Researcher: The target is a small auxin up regulated protein from Fabaceae, possibly just one domain of it: MEEGGSRRGYVPVLVGTRKEDVEKIWVTIKAIQHLTIVELLEQSAKEYGYQNGVLKITCDADKFKTILHNISRK

The starting binder is an antibody Fv: VH: EVQLVESGGGLVQPGGSLRLSCAASGFNVRIEAVTWVRQAPGKGLEWIGYIFLGDIVIYYASWAKSRSTISRDTSKNTVYLQMGSLRAEDMAVYYCARQLMEGNGDLDAWGQGTTVTVSS VL: AIRMTQSPSSFSASTGDRVTITCQASESIGKDLSWYQQKPGKAPKLLIYYADKLQSGVPSRFSGSGSGTDFTLTISSLQPEDFATYYCAQHSGDLFSPAVFGGGTKVEIK

Where does it sit?

Modeller: Every structure and every change in binding here is computed, not measured, and numbering is sequential along each chain. The site spans the target's helical residues from I29 to A45, strand residue V11, and loops carrying R8 and the stretch from Y50 to L55. Heavy-chain R30 forms a salt bridge with target E42, while heavy-chain I31, F52, L53 and I56 lie against the helical region. Light-chain D32 pairs with target R8, and light-chain L95 and F96 reach target V11, L55 and G53. Each candidate is compared with the reference, the best design so far.

Researcher: What happens with heavy-chain I31L and L53Y?

Modeller: Together they are expected to reduce affinity sharply. In the reference, I31 in CDR-H1 rests on target Q33 and L35, and L53 in CDR-H2 on target I32 and Q33. The candidate cannot be placed reliably. The bulkier tyrosine may crowd the helix, but either mutation could be responsible.

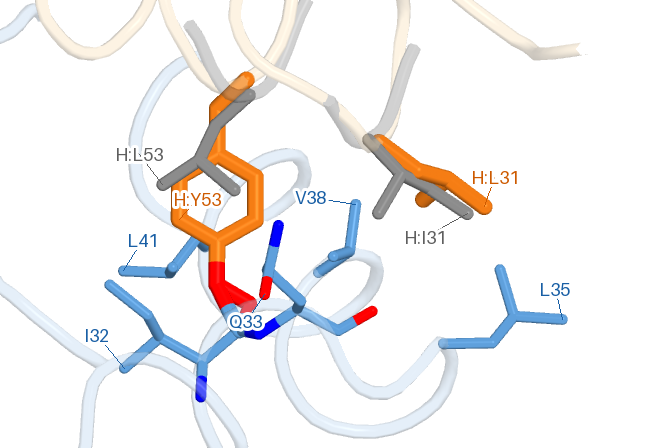
Heavy-chain I31L and L53Y beside target I32, Q33, L35, V38 and L41, with old side chains in gray, new ones in orange and target residues in blue. In every panel, a dashed line is a polar contact in that particular model; the text counts only contacts that most of the models share.

Researcher: And heavy-chain M101G with light-chain L95P?

Modeller: This is a much poorer predicted binder. M101 in CDR-H3 only grazes target I29, whereas L95 in CDR-L3 makes hydrophobic contact with target V11 and L55. Both mutations remove nonpolar bulk and alter loop flexibility, but with no dependable pose their effects stay entangled.

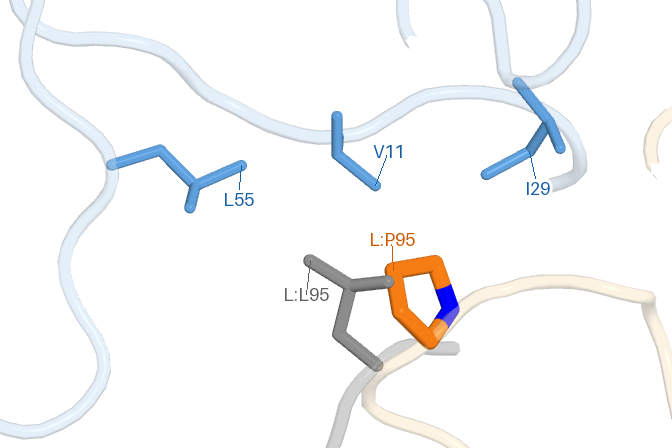
Light-chain L95P with target V11, I29 and L55.

Researcher: How about light-chain Y50W, in CDR-L2?

Modeller: Predicted affinity is essentially unchanged, and the reference stays. The tyrosine lies against target R8, while the larger tryptophan finds no consistent partner. That suggests this aromatic contact contributes little.

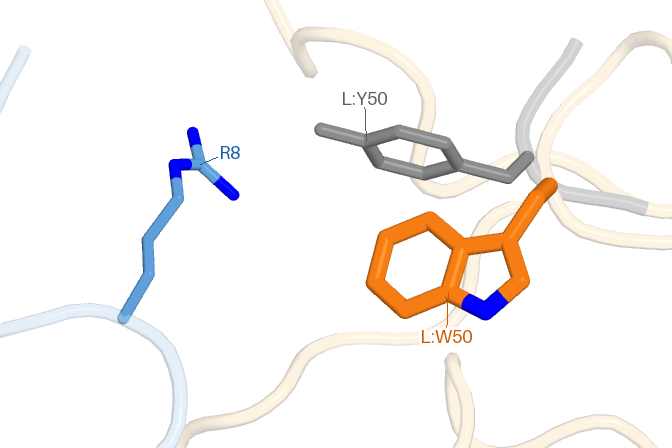
Light-chain Y50W with target R8.

Researcher: What do heavy-chain L53V and V57Q do?

Modeller: They come out level in the prediction and are not kept. The shorter V53 holds target I32 and trades Q33 for L41, while Q57 settles against target L55, which the valine only brushes. Light-chain L95 shifts from target L55 to I29, heavy-chain I56 leaves target E42, and light-chain Y50 leaves target R8. Gains and losses appear to cancel.

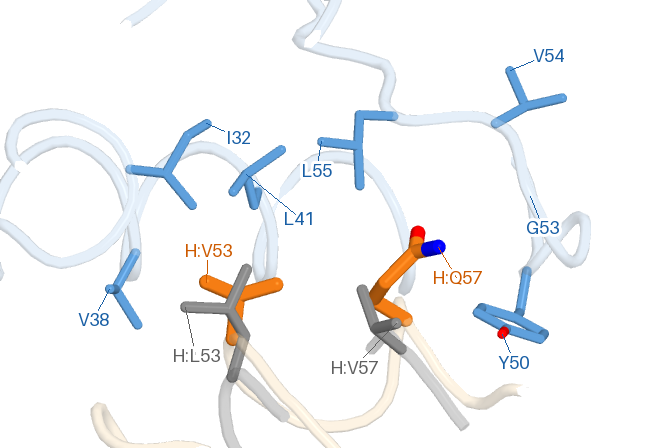
Heavy-chain L53V and V57Q with target I32, V38, L41, Y50 and L55.

Researcher: Take heavy-chain V57A with light-chain L95N.

Modeller: The pair comes out behind in the prediction, with no trustworthy pose. Alanine shortens a side chain that hardly reaches target L55, and asparagine puts a polar amide where leucine meets target V11 and L55. The latter seems the likelier cost, though it isn't isolated.

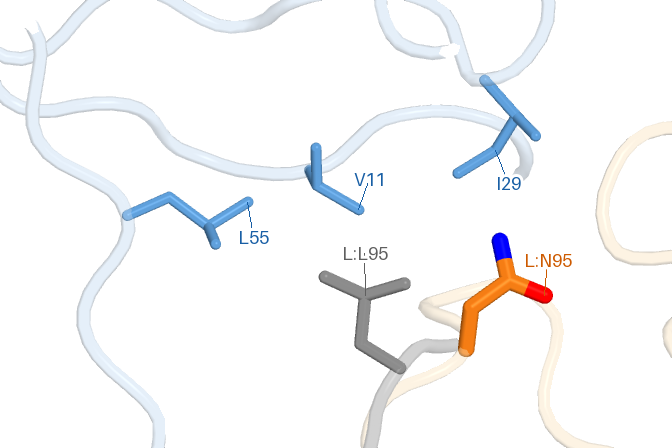
Light-chain L95N with target V11, I29 and L55.

Researcher: What about light-chain G93L?

Modeller: It is expected to enhance affinity, and it becomes the reference. This CDR-L3 glycine only skims target I29, whereas leucine reaches target R8. Arginine has a hydrocarbon stem beneath its charged tip, which probably offers leucine a useful packing surface.

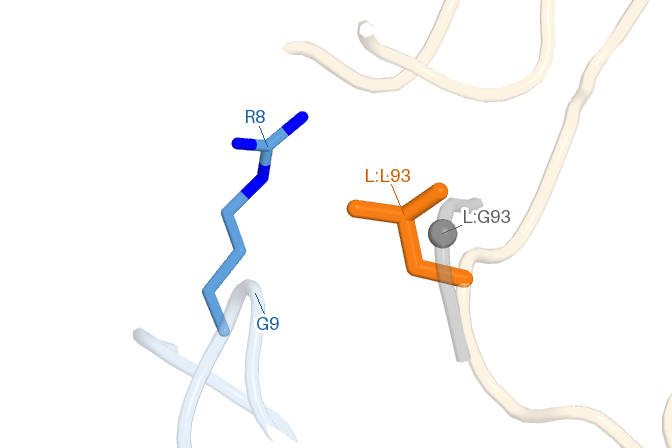
Light-chain G93L with target R8 and G9.

Researcher: And heavy-chain G54S, in CDR-H2?

Modeller: That gives a better predicted binder, so the serine joins light-chain L93 in the reference. Glycine has no stable contact, but serine sits against target E42 and hydrogen-bonds to it. A small hydroxyl suits a carboxylate and needs little room, which plausibly explains the gain. Heavy-chain I31 also picks up target V38.

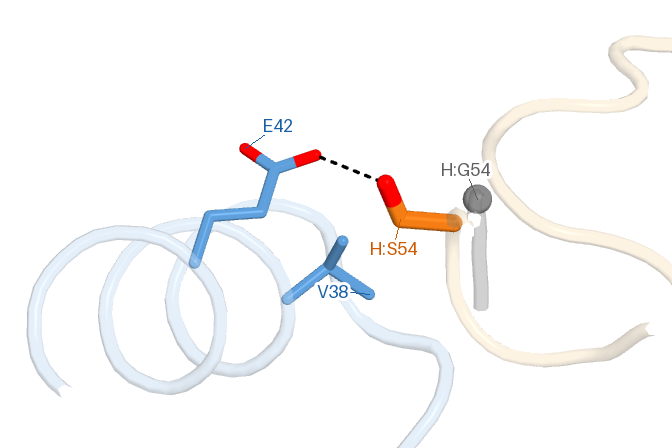
Heavy-chain G54S with target V38 and E42.

Researcher: How does heavy-chain F52L fare?

Modeller: It falls far behind in the prediction. The phenylalanine in CDR-H2 packs against target Q33, which leucine scarcely reaches. Heavy-chain R30 gains target L35, but light-chain L95 loses target L55. A broad, flat ring seems to cover the glutamine in a way that a branched chain cannot.

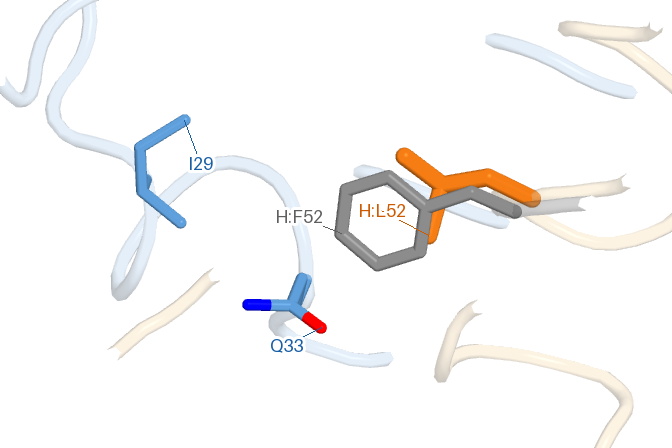
Heavy-chain F52L with target I29 and Q33.

Researcher: What does light-chain L95P do alone?

Modeller: Affinity is expected to drop. Proline keeps target V11 but no longer reaches L55, which light-chain F96 contacts instead. Leucine's length probably lets it span both hydrophobic residues, and proline may also constrain the loop.

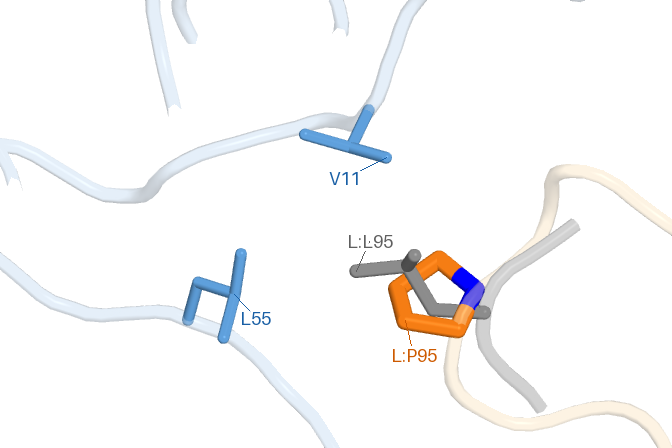
Light-chain L95P with target V11 and L55.

Researcher: And heavy-chain I56K?

Modeller: Lysine makes a far poorer predicted binder. In the reference, this CDR-H2 isoleucine rests on target L41, and the candidate has no reliable pose. A flexible, charged side chain is presumably a poor match for that nonpolar surface, even with target E42 nearby.

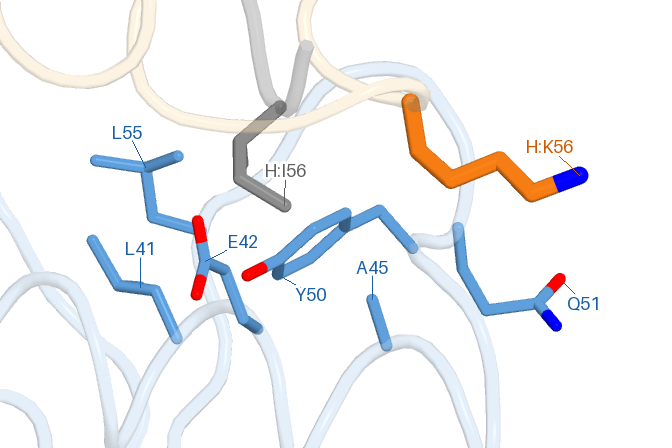
Heavy-chain I56K with target L41, E42, A45, Y50, Q51 and L55.

Researcher: Consider heavy-chain F52Q with S54H.

Modeller: A large loss of affinity is predicted, and the binder's placement becomes uncertain. Glutamine removes the ring over target Q33, and histidine replaces the compact hydroxyl at target E42. The result fits a need for the ring, as F52L suggests, but says little about histidine alone.

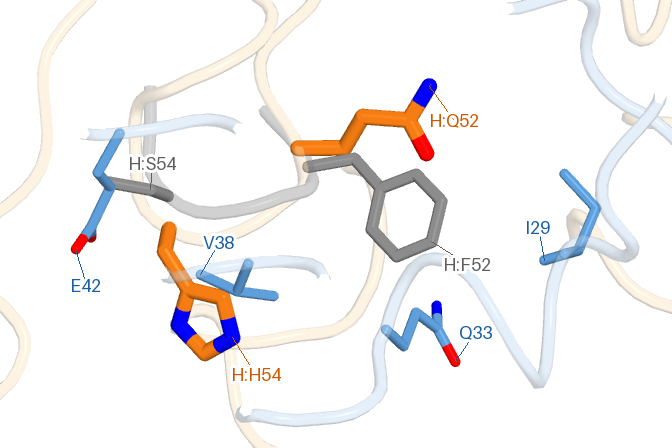
Heavy-chain F52Q and S54H with target I29, Q33, V38 and E42.

Researcher: What about heavy-chain I31T with light-chain F96Y?

Modeller: This candidate comes out ahead in the prediction, and both mutations enter the reference. I31 touches target Q33 and V38; the smaller threonine, still branched near the backbone, touches L35 and V38. Heavy-chain R30 also gains target L35. Y96 lies on target G53 just as phenylalanine does, and glycine's lack of a side chain lets a ring approach closely. A closer fit around L35 may help, but neither mutation can take the credit alone.

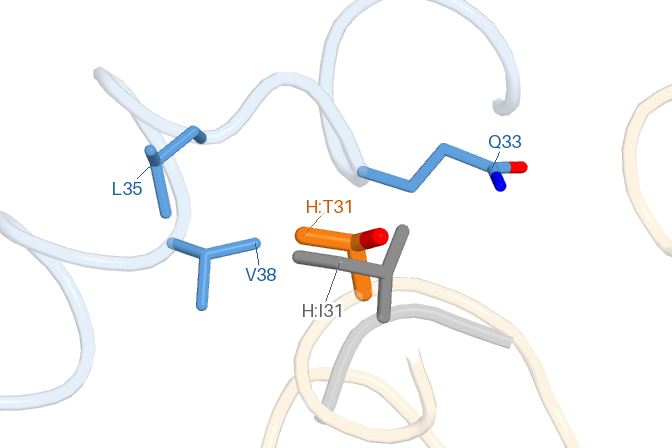
Heavy-chain I31T with target Q33, L35 and V38.

Researcher: How does heavy-chain I56H compare?

Modeller: It is expected to reduce affinity greatly. Histidine keeps isoleucine's contacts with target L41 and Y50, and adds L55 and a hydrogen bond between its backbone and that of target G53. However, heavy-chain L53 loses target L41, heavy-chain framework residue R72 loses its salt bridge to target E42, and heavy-chain N104 loses its hydrogen bond to target R8. Accommodating the ring seems to disturb the wider interface.

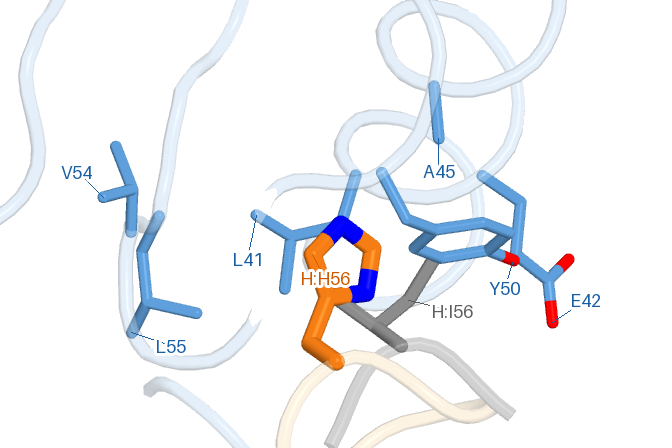
Heavy-chain I56H with target L41, E42, A45, Y50, V54 and L55.

Researcher: And heavy-chain E102D, in CDR-H3?

Modeller: Predicted binding hardly moves, so glutamate stays. Both acidic residues lie against target K30, and the shorter aspartate also touches and hydrogen-bonds to target Q33. The contacts don't explain why that brings no gain.

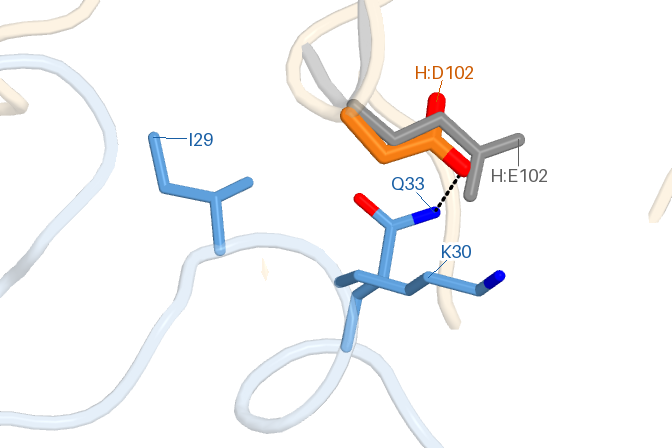
Heavy-chain E102D with target I29, K30 and Q33.

Researcher: What comes of heavy-chain I56L with M101I?

Modeller: The result is a much poorer predicted binder. L56 keeps target L41 and Y50, adding a backbone hydrogen bond to the latter. I101 rests on target I29, where methionine only brushes I29 and Q33, and heavy-chain E102 gains those same target residues. Yet heavy-chain L53 loses target L41, and both heavy-chain N104 and light-chain Y50 lose target R8. As with I56H, local gains accompany losses elsewhere. Isoleucine's exact shape at 56 may matter, though M101I could contribute.

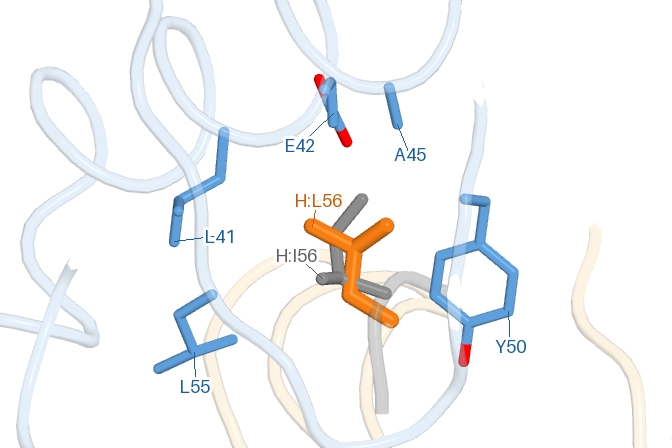
Heavy-chain I56L with target L41, E42, A45, Y50 and L55.

Researcher: What about light-chain L95S?

Modeller: Serine lands far behind in the prediction. It keeps no regular contact, giving up target V11 and L55. Heavy-chain L53 moves from target L41 to L55, heavy-chain N104 loses target R8, and light-chain Y96 leaves target G53. Together with the proline and asparagine candidates, this suggests that a sizeable hydrophobic side chain here helps seat the whole binder.

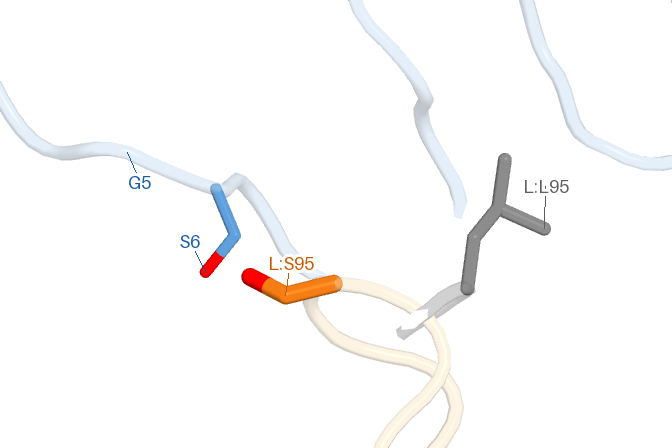
Light-chain L95S with target G5 and S6, the old binder laid onto the new pose.

Researcher: And light-chain Y96R?

Modeller: It is expected to reduce affinity. Tyrosine lies on target G53, while arginine finds no lasting partner, although heavy-chain L53 gains target L55. Phenylalanine and tyrosine both make the glycine contact, so a flat ring probably suits this loop better than a mobile, charged chain.

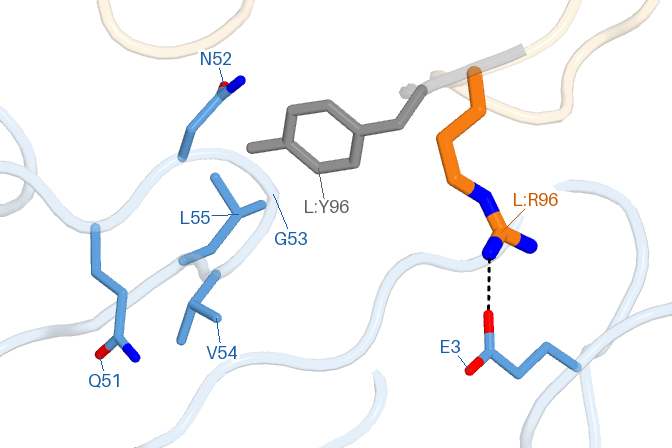
Light-chain Y96R with target E3, Q51, N52, G53, V54 and L55.

Researcher: How do heavy-chain I56G and light-chain D94L fare?

Modeller: Predicted affinity falls steeply, and no convincing pose emerges. Glycine removes the side chain that meets target L41 and Y50, while D94 in CDR-L3 has no consistent contact to lose. The other results at heavy-chain 56 make glycine the likelier cause, though D94L could affect its own loop.

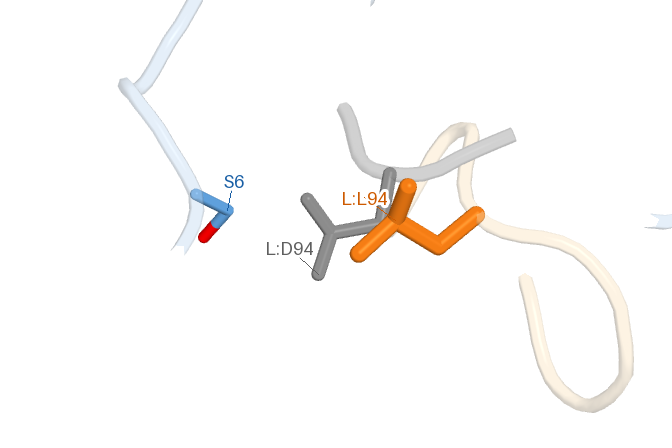
Light-chain D94L with target S6, the variant laid onto the earlier design's pose.

Researcher: Which design is best overall?

Modeller: The one carrying heavy-chain I31T and G54S with light-chain G93L and F96Y. It is a far better predicted binder than the start, and its interface is modelled with confidence: VH: EVQLVESGGGLVQPGGSLRLSCAASGFNVRTEAVTWVRQAPGKGLEWIGYIFLSDIVIYYASWAKSRSTISRDTSKNTVYLQMGSLRAEDMAVYYCARQLMEGNGDLDAWGQGTTVTVSS VL: AIRMTQSPSSFSASTGDRVTITCQASESIGKDLSWYQQKPGKAPKLLIYYADKLQSGVPSRFSGSGSGTDFTLTISSLQPEDFATYYCAQHSLDLYSPAVFGGGTKVEIK

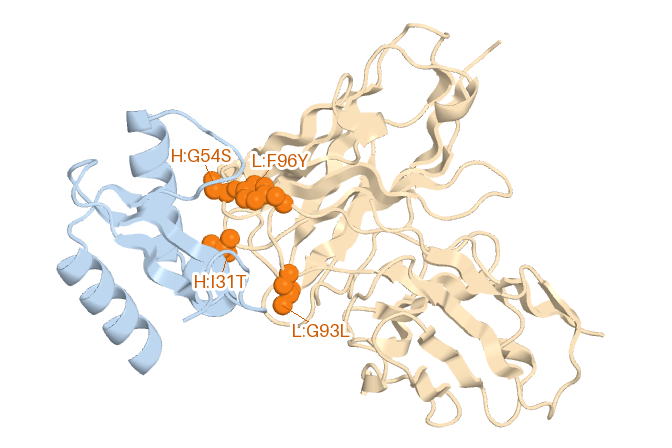
The whole final complex, with the target in pale blue, the binder in pale orange and side chains that differ from the start as orange spheres.

Researcher: So what does this target want from a binder?

Modeller: The predictions favor well-fitted nonpolar side chains at the core: an aromatic ring at heavy-chain 52 over target Q33, isoleucine at heavy-chain 56 against target L41 and Y50, and leucine at light-chain 95 spanning target V11 and L55.

Around that core, they favor a small hydroxyl at heavy-chain 54 for target E42, and leucine at light-chain 93 against target R8. Threonine at heavy-chain 31 by target L35 and V38 and tyrosine at light-chain 96 on target G53 are supported as a pair. Polar partners complete the modelled interface: heavy-chain R30 for target E39 and E42, heavy-chain R72 for target E42, heavy-chain D55 for target Y50, and light-chain D32 and heavy-chain N104 for target R8.

Light-chain 50 tolerates another aromatic residue, and heavy-chain 102 a shorter acid. The predictions argue against removing the rings at heavy-chain 52 or light-chain 96, making light-chain 95 small or polar, and putting charge or a different shape at heavy-chain 56, where new local contacts can come at the expense of the wider fit.